# Side-chain replacements in a nanobody designed against ribosomal protein L23

The target was 50S ribosomal protein L23 from an unclassified Candidatus Omnitrophota organism.

Target sequence: MLEPDRKYLFHVARNANKIEIKKAIEEIYNVKVEAINTSIVNGKLKRVRQELGRTAPWKKAVVTLKEGQKIEVT

Starting nanobody, numbered sequentially rather than by an antibody scheme: EVQLVESGGGLVQPGGSLRLSCTTSTSILDNYVMGWYRQAPGKQRELVASIYILDIADYADSMKGRFTISRDNARNTVFLEMNNLTTEDTAVYYCNARRVGRNVPRENYWGQGTQVTVSS

Predicted complex (target, then binder):
């Protein structure tokens, strides 16, 4: 997790919207979220039963915290 | 009050895969952050991955790309899929449940652990 700009990366459900993600993150870490940017990450190619397949797609959420906010790691 | 039971550990060769399960005694996945931690001999317990509602998941940097946490709310179960295992992944793996919310009492439960051993 990189946080030089108060940004933190999470995996989320593909159908999660930004409002829901914000509420959940604020609840988990007791922080205030300024912005959320999401994108879909396609699955990787891998062998499944000796055939090529893809792992499931997932949604990446980059969460920006309000100034002075920090997610404690300990 | 809440009991967590891990399973799926065992002996596996390097490069192999295991899937750990953690079943809770009651339906808690919508109110708790579920986590997998591990502790190797002589080391501190460390977070491997955690998951909450909306499948919001956080992974320790060292596990990136090899481990996947998921949940099945209908079966009160959280999973850790571990791929491409190395001897450095040998540890006791613990399931954890931590209550979240601004105005709720802290609750933090641990399972008894399941041994994972990666060895030829």
């Amino acid at each position: 997790m990189l946080e030089p700009d108060r940004k933190y990366l999470f995996h989320v459900a593909r159908n999660a919207n930004k409002i829901e993600i914000k509420k959940a993150i604020e609840e988990i870490y007791n922080v205030k979220v300024e912005a959320i940017n999401t994108s879909i990450v396609n699955g990787k190619l891998k062998r499944v039963r000796q055939e090529l397949g893809r792992t499931a797609p997932w949604k990446k959420a980059v969460v920006t915290l309000k100034e002075g906010q920090k997610i404690e790691v300990t | 009050e809440v009991q967590l039971v891990e399973s799926g550990g065992g002996l596996v060769q390097p490069g192999g895969s295991l899937r750990l399960s953690c079943t809770t005694s009651t339906s808690i996945l919508d109110n708790y952050v579920m986590g997998w931690y591990r502790q190797a001999p002589g080391k501190q317990r460390e977070l491997v991955a955690s998951i909450y509602i909306l499948d919001i998941a956080d992974y320790a940097d060292s596990m990136k790309g090899r481990f996947t946490i998921s949940r099945d709310n209908a079966r009160n179960t959280v999973f850790l899929e571990m791929n491409n295992l190395t001897t450095e992944d040998t540890a006791v793996y613990y399931c954890n449940a931590r209550r979240v919310g601004r105005n709720v009492p802290r609750e933090n439960y641990w399972g008894q652990g399941t041994q994972v051993t990666v060895s030829s």

None of these binders was made or assayed, and all structures and binding effects are predictions.

## 1. Val33→Leu and Gly101→Ala

The first step enlarged two binder residues: Val33 in CDR1, which rested against target Ile28, and Gly101 in CDR3, which grazed target Glu27. Together, the replacements were predicted to stabilize the complex, and this variant became the template for further changes. Both residues kept their partners. Leucine may have covered the hydrophobic isoleucine more fully, although the two contributions could not be separated.

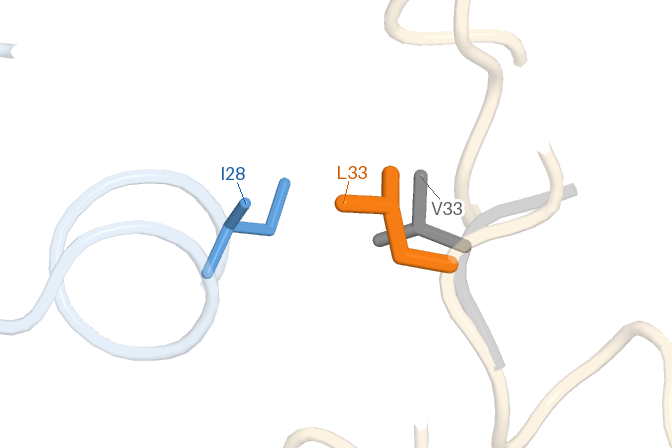
Val33→Leu beside target Ile28, with the old side chain in gray, the new one in orange and the target in blue. Each close-up shows one of several predicted models, with close polar atoms joined by dashes; the text goes by what most predictions agree on, which may be fewer bonds.

## 2. Ile53→Val

Binder Ile53 in CDR2 lay against Ala24 of the target helix. Shortening it to valine was expected to reduce affinity, so the template was kept. Val53 hardly reached the alanine, and binder Leu47 and Tyr59 lost their respective contacts with target Val73 and His11. Such a small partner probably required the longer reach of isoleucine.

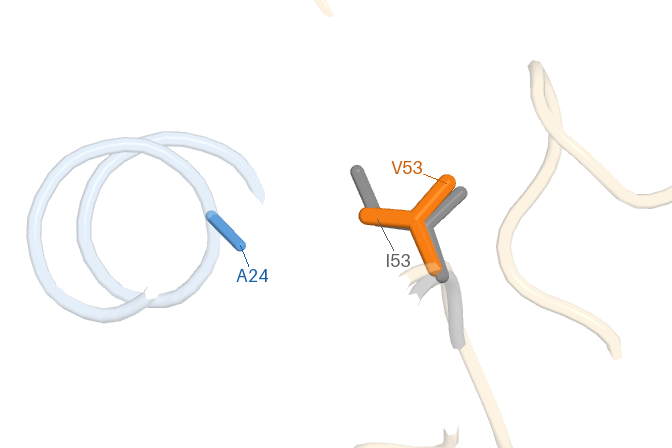
Ile53→Val next to target Ala24.

## 3. Asp58→Met

Methionine replaced binder Asp58, a CDR2 residue in contact with target Phe10. The change was expected to enhance affinity and entered the template. Met58 touched both Phe10 and Tyr29 of the target, although binder Tyr52 lost its hydrogen bond to target Glu27, and Ile53 its packing against target Ala24. A flexible, nonpolar chain likely suited this aromatic patch better than a carboxylate, which is costly to remove from water.

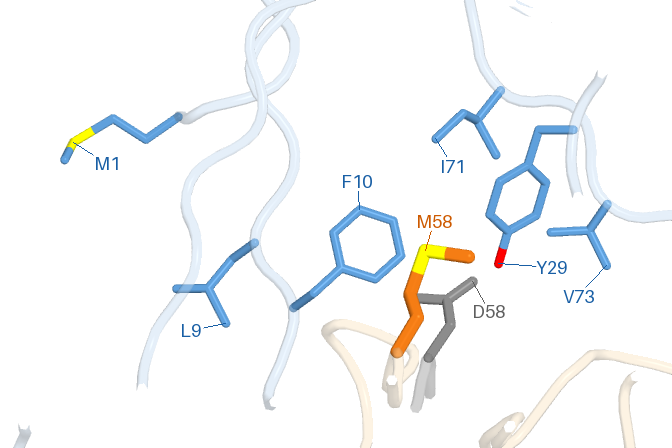
Asp58→Met among target residues including Phe10, Tyr29, Ile71 and Val73.

## 4. Tyr52→Arg

Binder Tyr52, which covered Ala24 and Ile28 on the target helix, was changed to arginine. This was predicted to destabilize the complex severely and was not retained. The variant could not be placed reliably on the target, leaving its contacts unknown. Exchanging an aromatic ring for a flexible, charged chain plausibly spoiled the packing on this nonpolar surface.

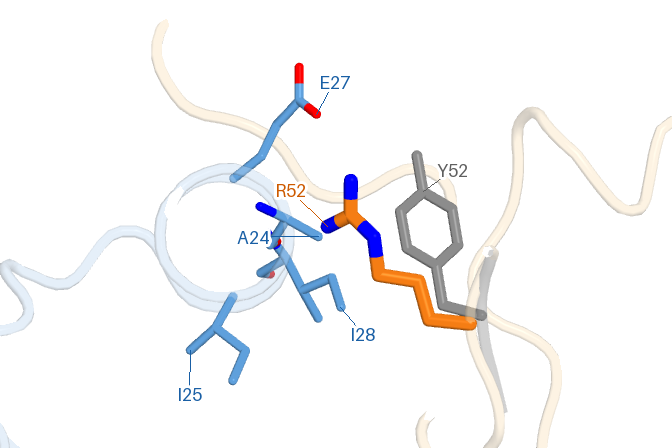
Tyr52→Arg laid onto the template's pose, near target Ala24, Ile25, Glu27 and Ile28.

## 5. Ile56→Arg

Arginine was next placed at binder Ile56, a CDR2 residue nestled against target Phe10 and Val12. A large reduction in affinity was expected, and isoleucine stayed. No dependable model of the complex emerged. The site probably offered neither room for the long side chain nor compensation for burying its charge.

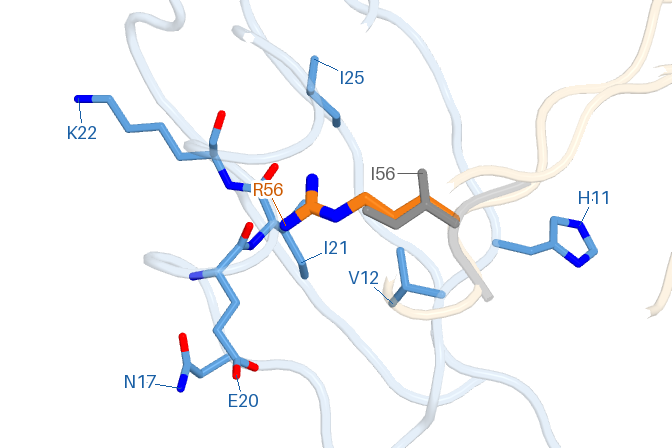
Ile56→Arg superimposed on the template's pose, with target residues including Val12, Glu20, Ile21 and Ile25.

## 6. Tyr52→Ile and Tyr59→Leu

Two binder tyrosines became aliphatic residues: Tyr52, over target Ala24 and Ile28, and Tyr59, against target His11. The pair was expected to hurt binding badly and was discarded. The binding geometry was too uncertain to interpret. Hydrophobicity alone seemed unable to substitute for at least one tyrosine, but this step could not show which.

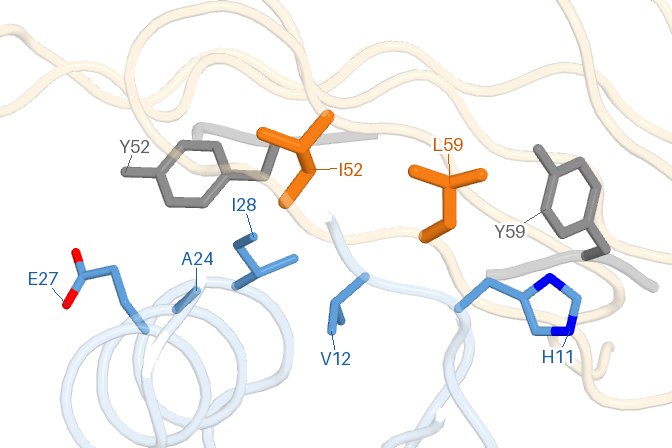
Tyr52→Ile and Tyr59→Leu with target His11, Val12, Ala24, Glu27 and Ile28.

## 7. Ile56→Gly

This replacement removed the side chain through which binder Ile56 met target Phe10 and Val12. It was predicted to destabilize the complex greatly, and the template stood. The binder found no convincing position on the target. Glycine presumably left a hydrophobic gap, and it may also have loosened the CDR2 backbone.

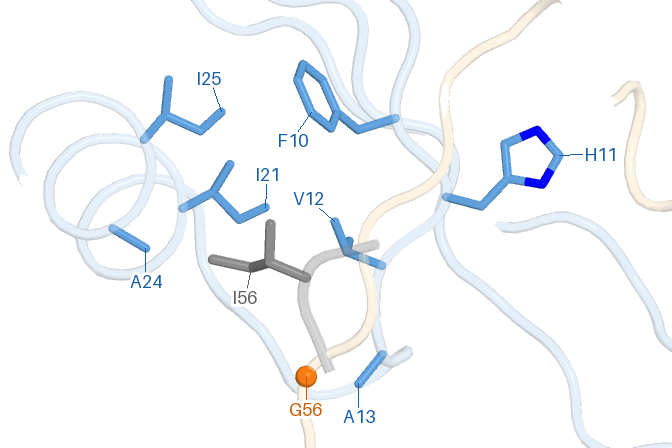
Ile56→Gly amid target residues including Phe10, Val12, Ile21 and Ile25.

## 8. Ala57→Ser

Binder Ala57, whose backbone was hydrogen-bonded to that of target His11, was replaced by serine. Predicted affinity was essentially unchanged, so alanine was kept. Ser57 preserved the bond and added another to the His11 backbone, while binder Tyr37 lost one to the backbone of target Thr74. The new bond may have done little more than repay the hydroxyl's lost contact with water.

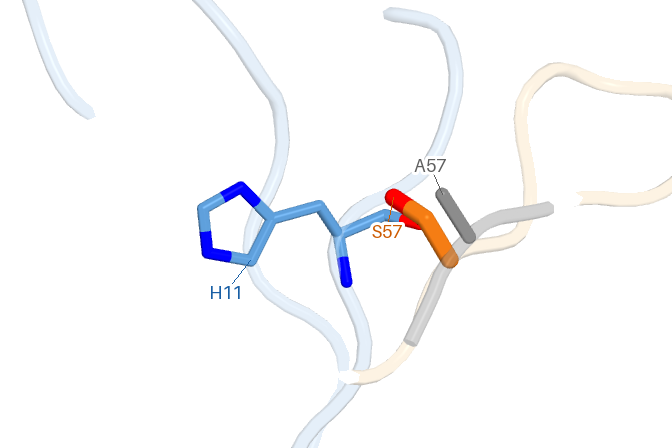
Ala57→Ser alongside target His11.

## 9. Tyr59→Phe

The hydroxyl was removed from binder Tyr59, which leaned on target His11. This was expected neither to help nor to hurt and was not adopted. Phe59 maintained the contact, while binder Met58 traded target Tyr29 for Ile71. The ring therefore appeared to be the useful part of this tyrosine.

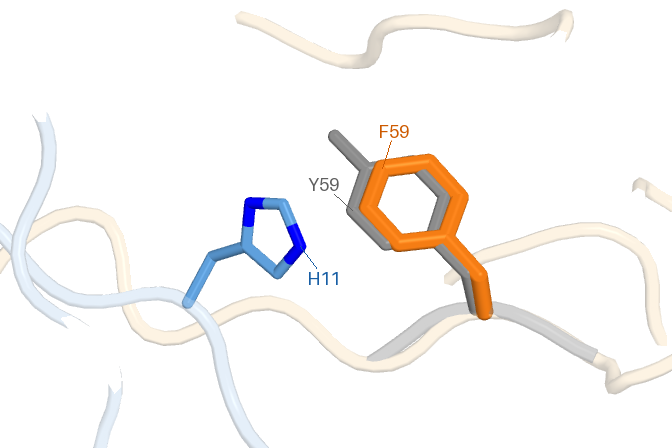
Tyr59→Phe against target His11.

## 10. Asp55→Glu

Binder Asp55, touching target Ala13 from CDR2, was lengthened by one methylene group. The complex was predicted to be about as stable as before, and aspartate remained. Glu55 still met Ala13, and binder Met58 additionally reached target Ile71. This contact apparently tolerated either length of acidic side chain.

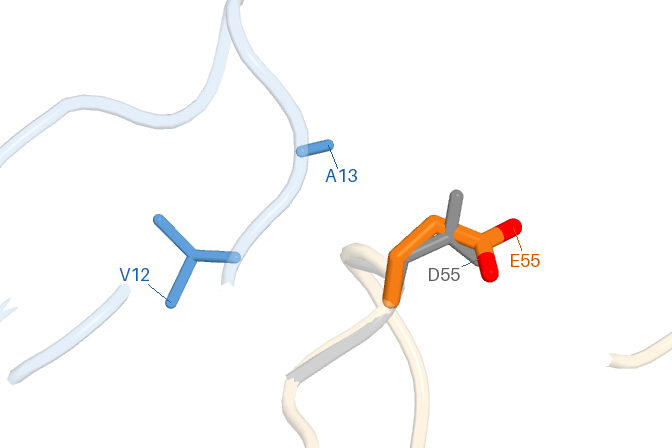
Asp55→Glu near target Val12 and Ala13.

## 11. Glu107→Pro

Proline was introduced at binder Glu107, a CDR3 residue with no persistent partner on the target. The expected effect on binding was negligible, and the template was left alone. Pro107 likewise made no lasting contact, which may explain why losing a charge and restricting the backbone mattered so little.

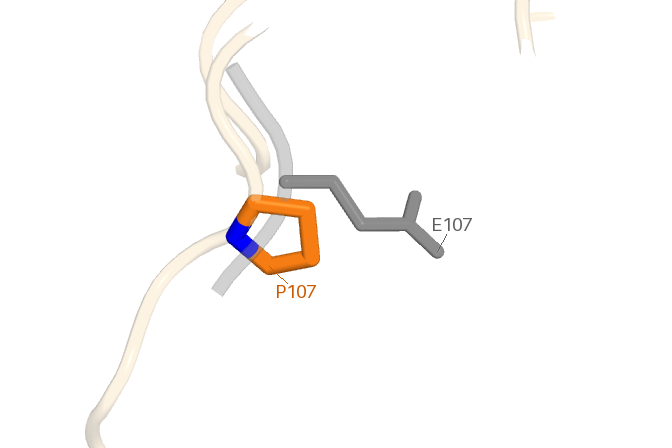
Glu107→Pro, with no target residue near enough to be drawn.

## 12. Tyr59→Asn

Here a small amide replaced the ring of binder Tyr59 that lay on target His11. The replacement was expected to reduce affinity sharply and was rejected. Asn59 had no stable contact, and binder Tyr37 and Arg98 lost their hydrogen bonds to the target backbone, although Tyr52 and Ile53 recovered their earlier helix contacts. Set beside the neutral phenylalanine, this suggested that packing on the histidine required a broad, flat side chain.

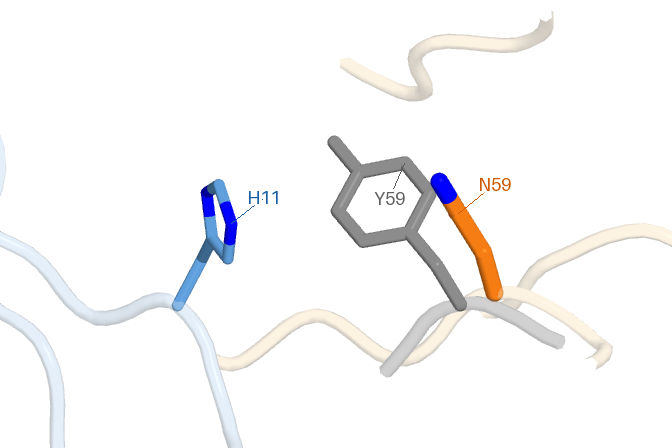
Tyr59→Asn shown with target His11.

## 13. Leu33→Glu

A negative charge was placed at binder Leu33, which adjoined target Ile28. Strong destabilization was predicted, so leucine was retained. Glu33 formed a hydrogen bond with target Tyr29, and binder Tyr52 and Ile53 again regained their helix contacts. These gains probably could not offset the lost packing on Ile28 and the cost of holding a carboxylate in nonpolar surroundings.

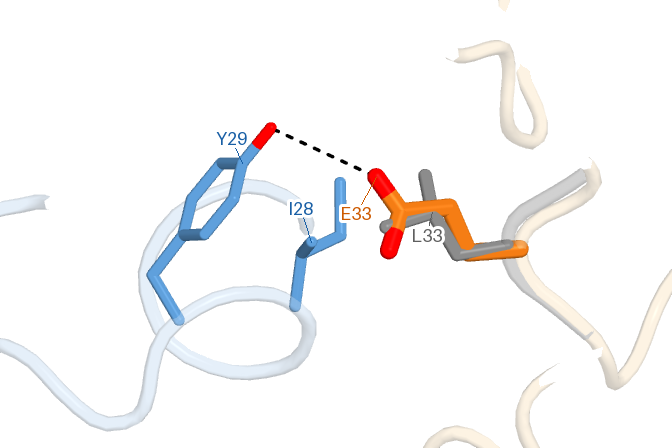
Leu33→Glu beside target Ile28 and Tyr29.

## 14. Leu33→Trp and Ile56→Tyr

Large aromatic residues replaced binder Leu33, on target Ile28, and binder Ile56, on target Phe10 and Val12. The combination was expected to hurt binding severely and went no further. No trustworthy arrangement of the two proteins was obtained. Crowding was a plausible cause, but it could have arisen at either site or both.

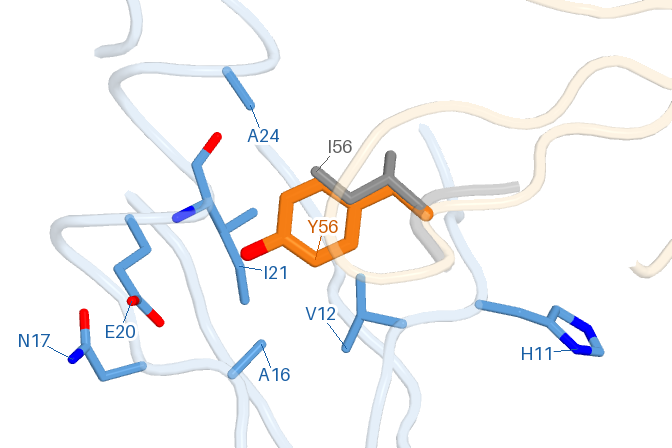
Ile56→Tyr laid onto the template's pose, among target residues including Val12, Ala16, Ile21 and Ala24.

## 15. Ala57→Gln and Arg98→Leu

This step altered two binder residues hydrogen-bonded to the target backbone, Ala57 at His11 and Arg98 of CDR3 at Ile28. The pair was expected to reduce affinity and was set aside. Gln57 kept the backbone bond and also packed against His11, whereas Leu98 made no sustained contact. Binder Arg106 now bonded to the backbone of target Glu27 and Ile28, and Met58 shifted from target Tyr29 to Ile71. Losing the Arg98 bond was one possible explanation, but the glutamine could not be excluded.

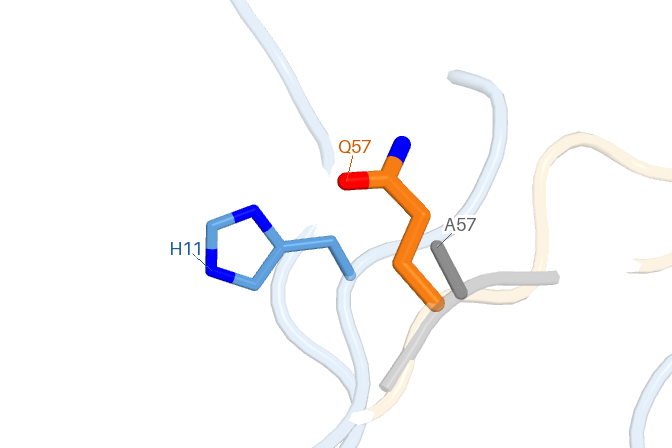
Ala57→Gln next to target His11.

## 16. Ile56→Trp

Binder Ile56, the partner of target Phe10 and Val12, was changed to tryptophan on its own. The prediction was a greatly destabilized complex, and the template was unchanged. The variant had no well-defined binding mode. Since arginine and glycine had fared similarly, the site seemed to need a side chain that was both nonpolar and moderate in size.

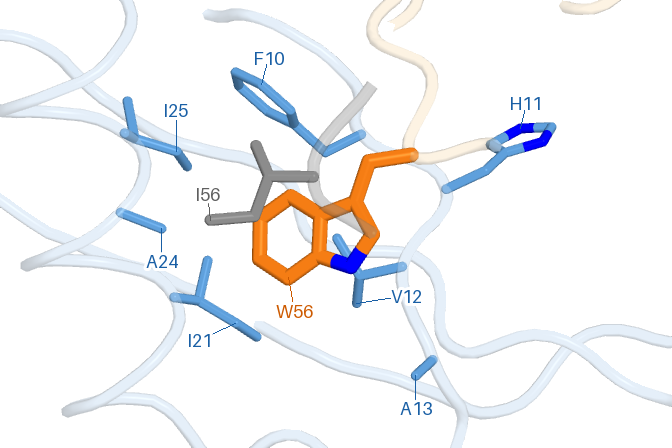
Ile56→Trp with neighbouring target residues including Phe10, Val12, Ile21 and Ile25.

## 17. Tyr52→Gln

Glutamine took the place of binder Tyr52, which spanned target Ala24 and Ile28. A steep fall in affinity was expected, and tyrosine was kept. Gln52 reached only Ile28. Binder Leu33 gained target Tyr29, but binder Tyr37, Asp55 and Met58 lost contacts with target Thr74, Ala13 and Tyr29, respectively. Consistent with the other replacements here, the ring probably provided a breadth of helix coverage that helped seat the binder.

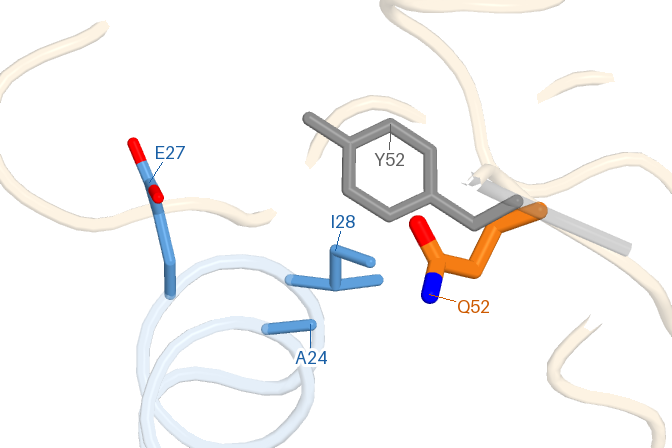
Tyr52→Gln facing target Ala24, Glu27 and Ile28.

## 18. Val100→Met

Binder Val100 in CDR3, which touched target Glu27 and Ile28, was replaced by methionine. The change was expected to help binding and was carried into the template. Met100 packed against target Tyr29 instead, which also gained a contact from binder Leu33 and a hydrogen bond from binder Ser50. Binder Tyr37 moved its bond along the target backbone from Thr74 to Val73, and Arg98 released target Ile28. The benefit may have come from this broader rearrangement around Tyr29 as much as from methionine's own contact.

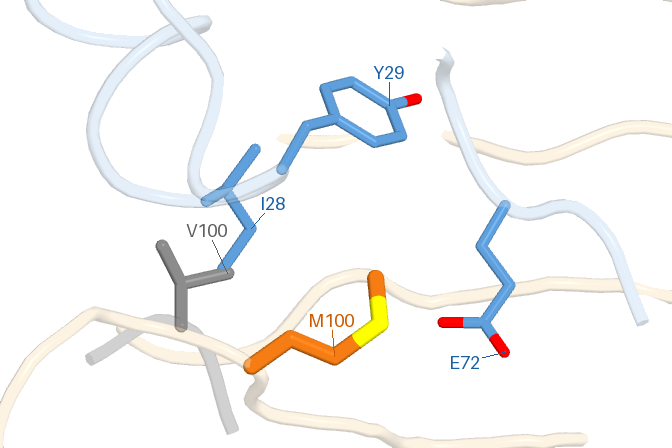
Val100→Met near target Ile28, Tyr29 and Glu72, with the previous binder laid onto the new pose.

## 19. Leu54→Lys and Arg98→Leu

Binder Leu54, which shared a backbone hydrogen bond with target Ala13 and touched target Ala16 and Glu20, became lysine. Binder Arg98, by then bonded to the backbone of target Thr74, became leucine. Together they were predicted to destabilize the complex greatly, and neither was adopted. The model was too uncertain to assign contacts. Poorer packing by lysine and loss of the arginine's bond were both possible causes.

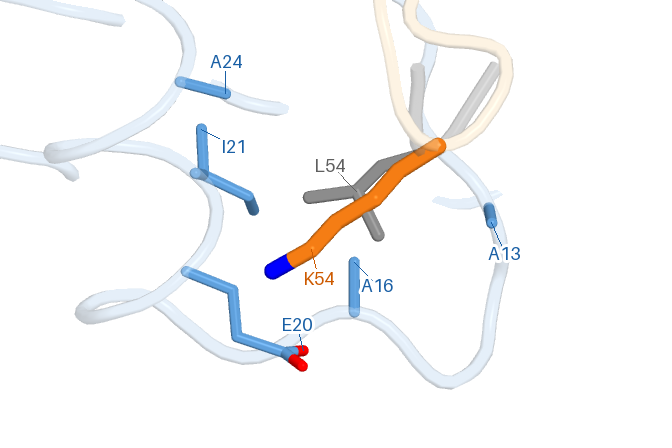
Leu54→Lys superimposed on the template's pose, with target Ala13, Ala16, Glu20, Ile21 and Ala24.

## The final design and the target's preferences

The best design came from step 18. It carried Val33→Leu, Asp58→Met, Val100→Met and Gly101→Ala, and was predicted to bind far better than the starting nanobody.

Final sequence: EVQLVESGGGLVQPGGSLRLSCTTSTSILDNYLMGWYRQAPGKQRELVASIYILDIAMYADSMKGRFTISRDNARNTVFLEMNNLTTEDTAVYYCNARRMARNVPRENYWGQGTQVTVSS

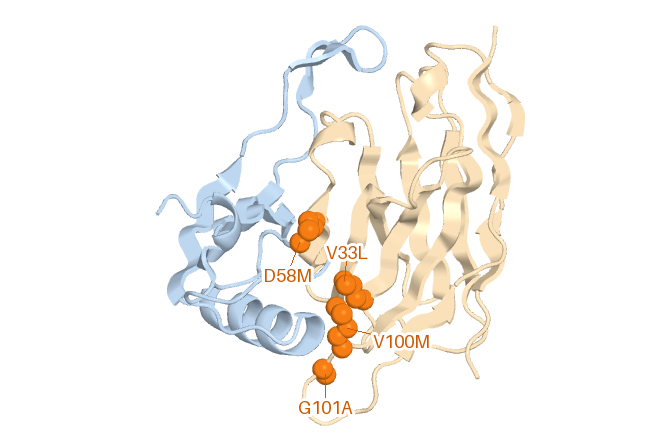
The final complex, with the target in pale blue, the binder in pale orange and side chains differing from the start as orange spheres.

CDR2 carried most of the confidently modelled interface, with the backbones of binder Leu54 and Ala57 bonded to those of target Ala13 and His11. The predictions favored isoleucine at binder position 56, fitted among target Phe10, Val12, Ile21 and Ile25. They also favored tyrosine at 52, covering target Ala24 and Ile28 and bonding to Glu27 in the final model, isoleucine over valine at 53, and an aromatic ring at 59 against target His11.

Around target Tyr29, the predictions favored flexible nonpolar side chains: methionine at binder positions 58 and 100, and leucine at 33, although its benefit was never separated from that of Ala101. Binder Tyr37, Leu47, Arg98 and Arg106 held the target's C-terminal residues, Arg106 through a salt bridge with target Glu72. Binder positions 55, 57 and 107 accepted glutamate, serine and proline, respectively, without predicted gain.

The predictions argued against acidic residues at binder positions 33 and 58, loss of the ring at 52 or 59, and a charged, bulky or absent side chain at 56. Overall, they favored well-fitted nonpolar packing over additional hydrogen bonds gained at its expense.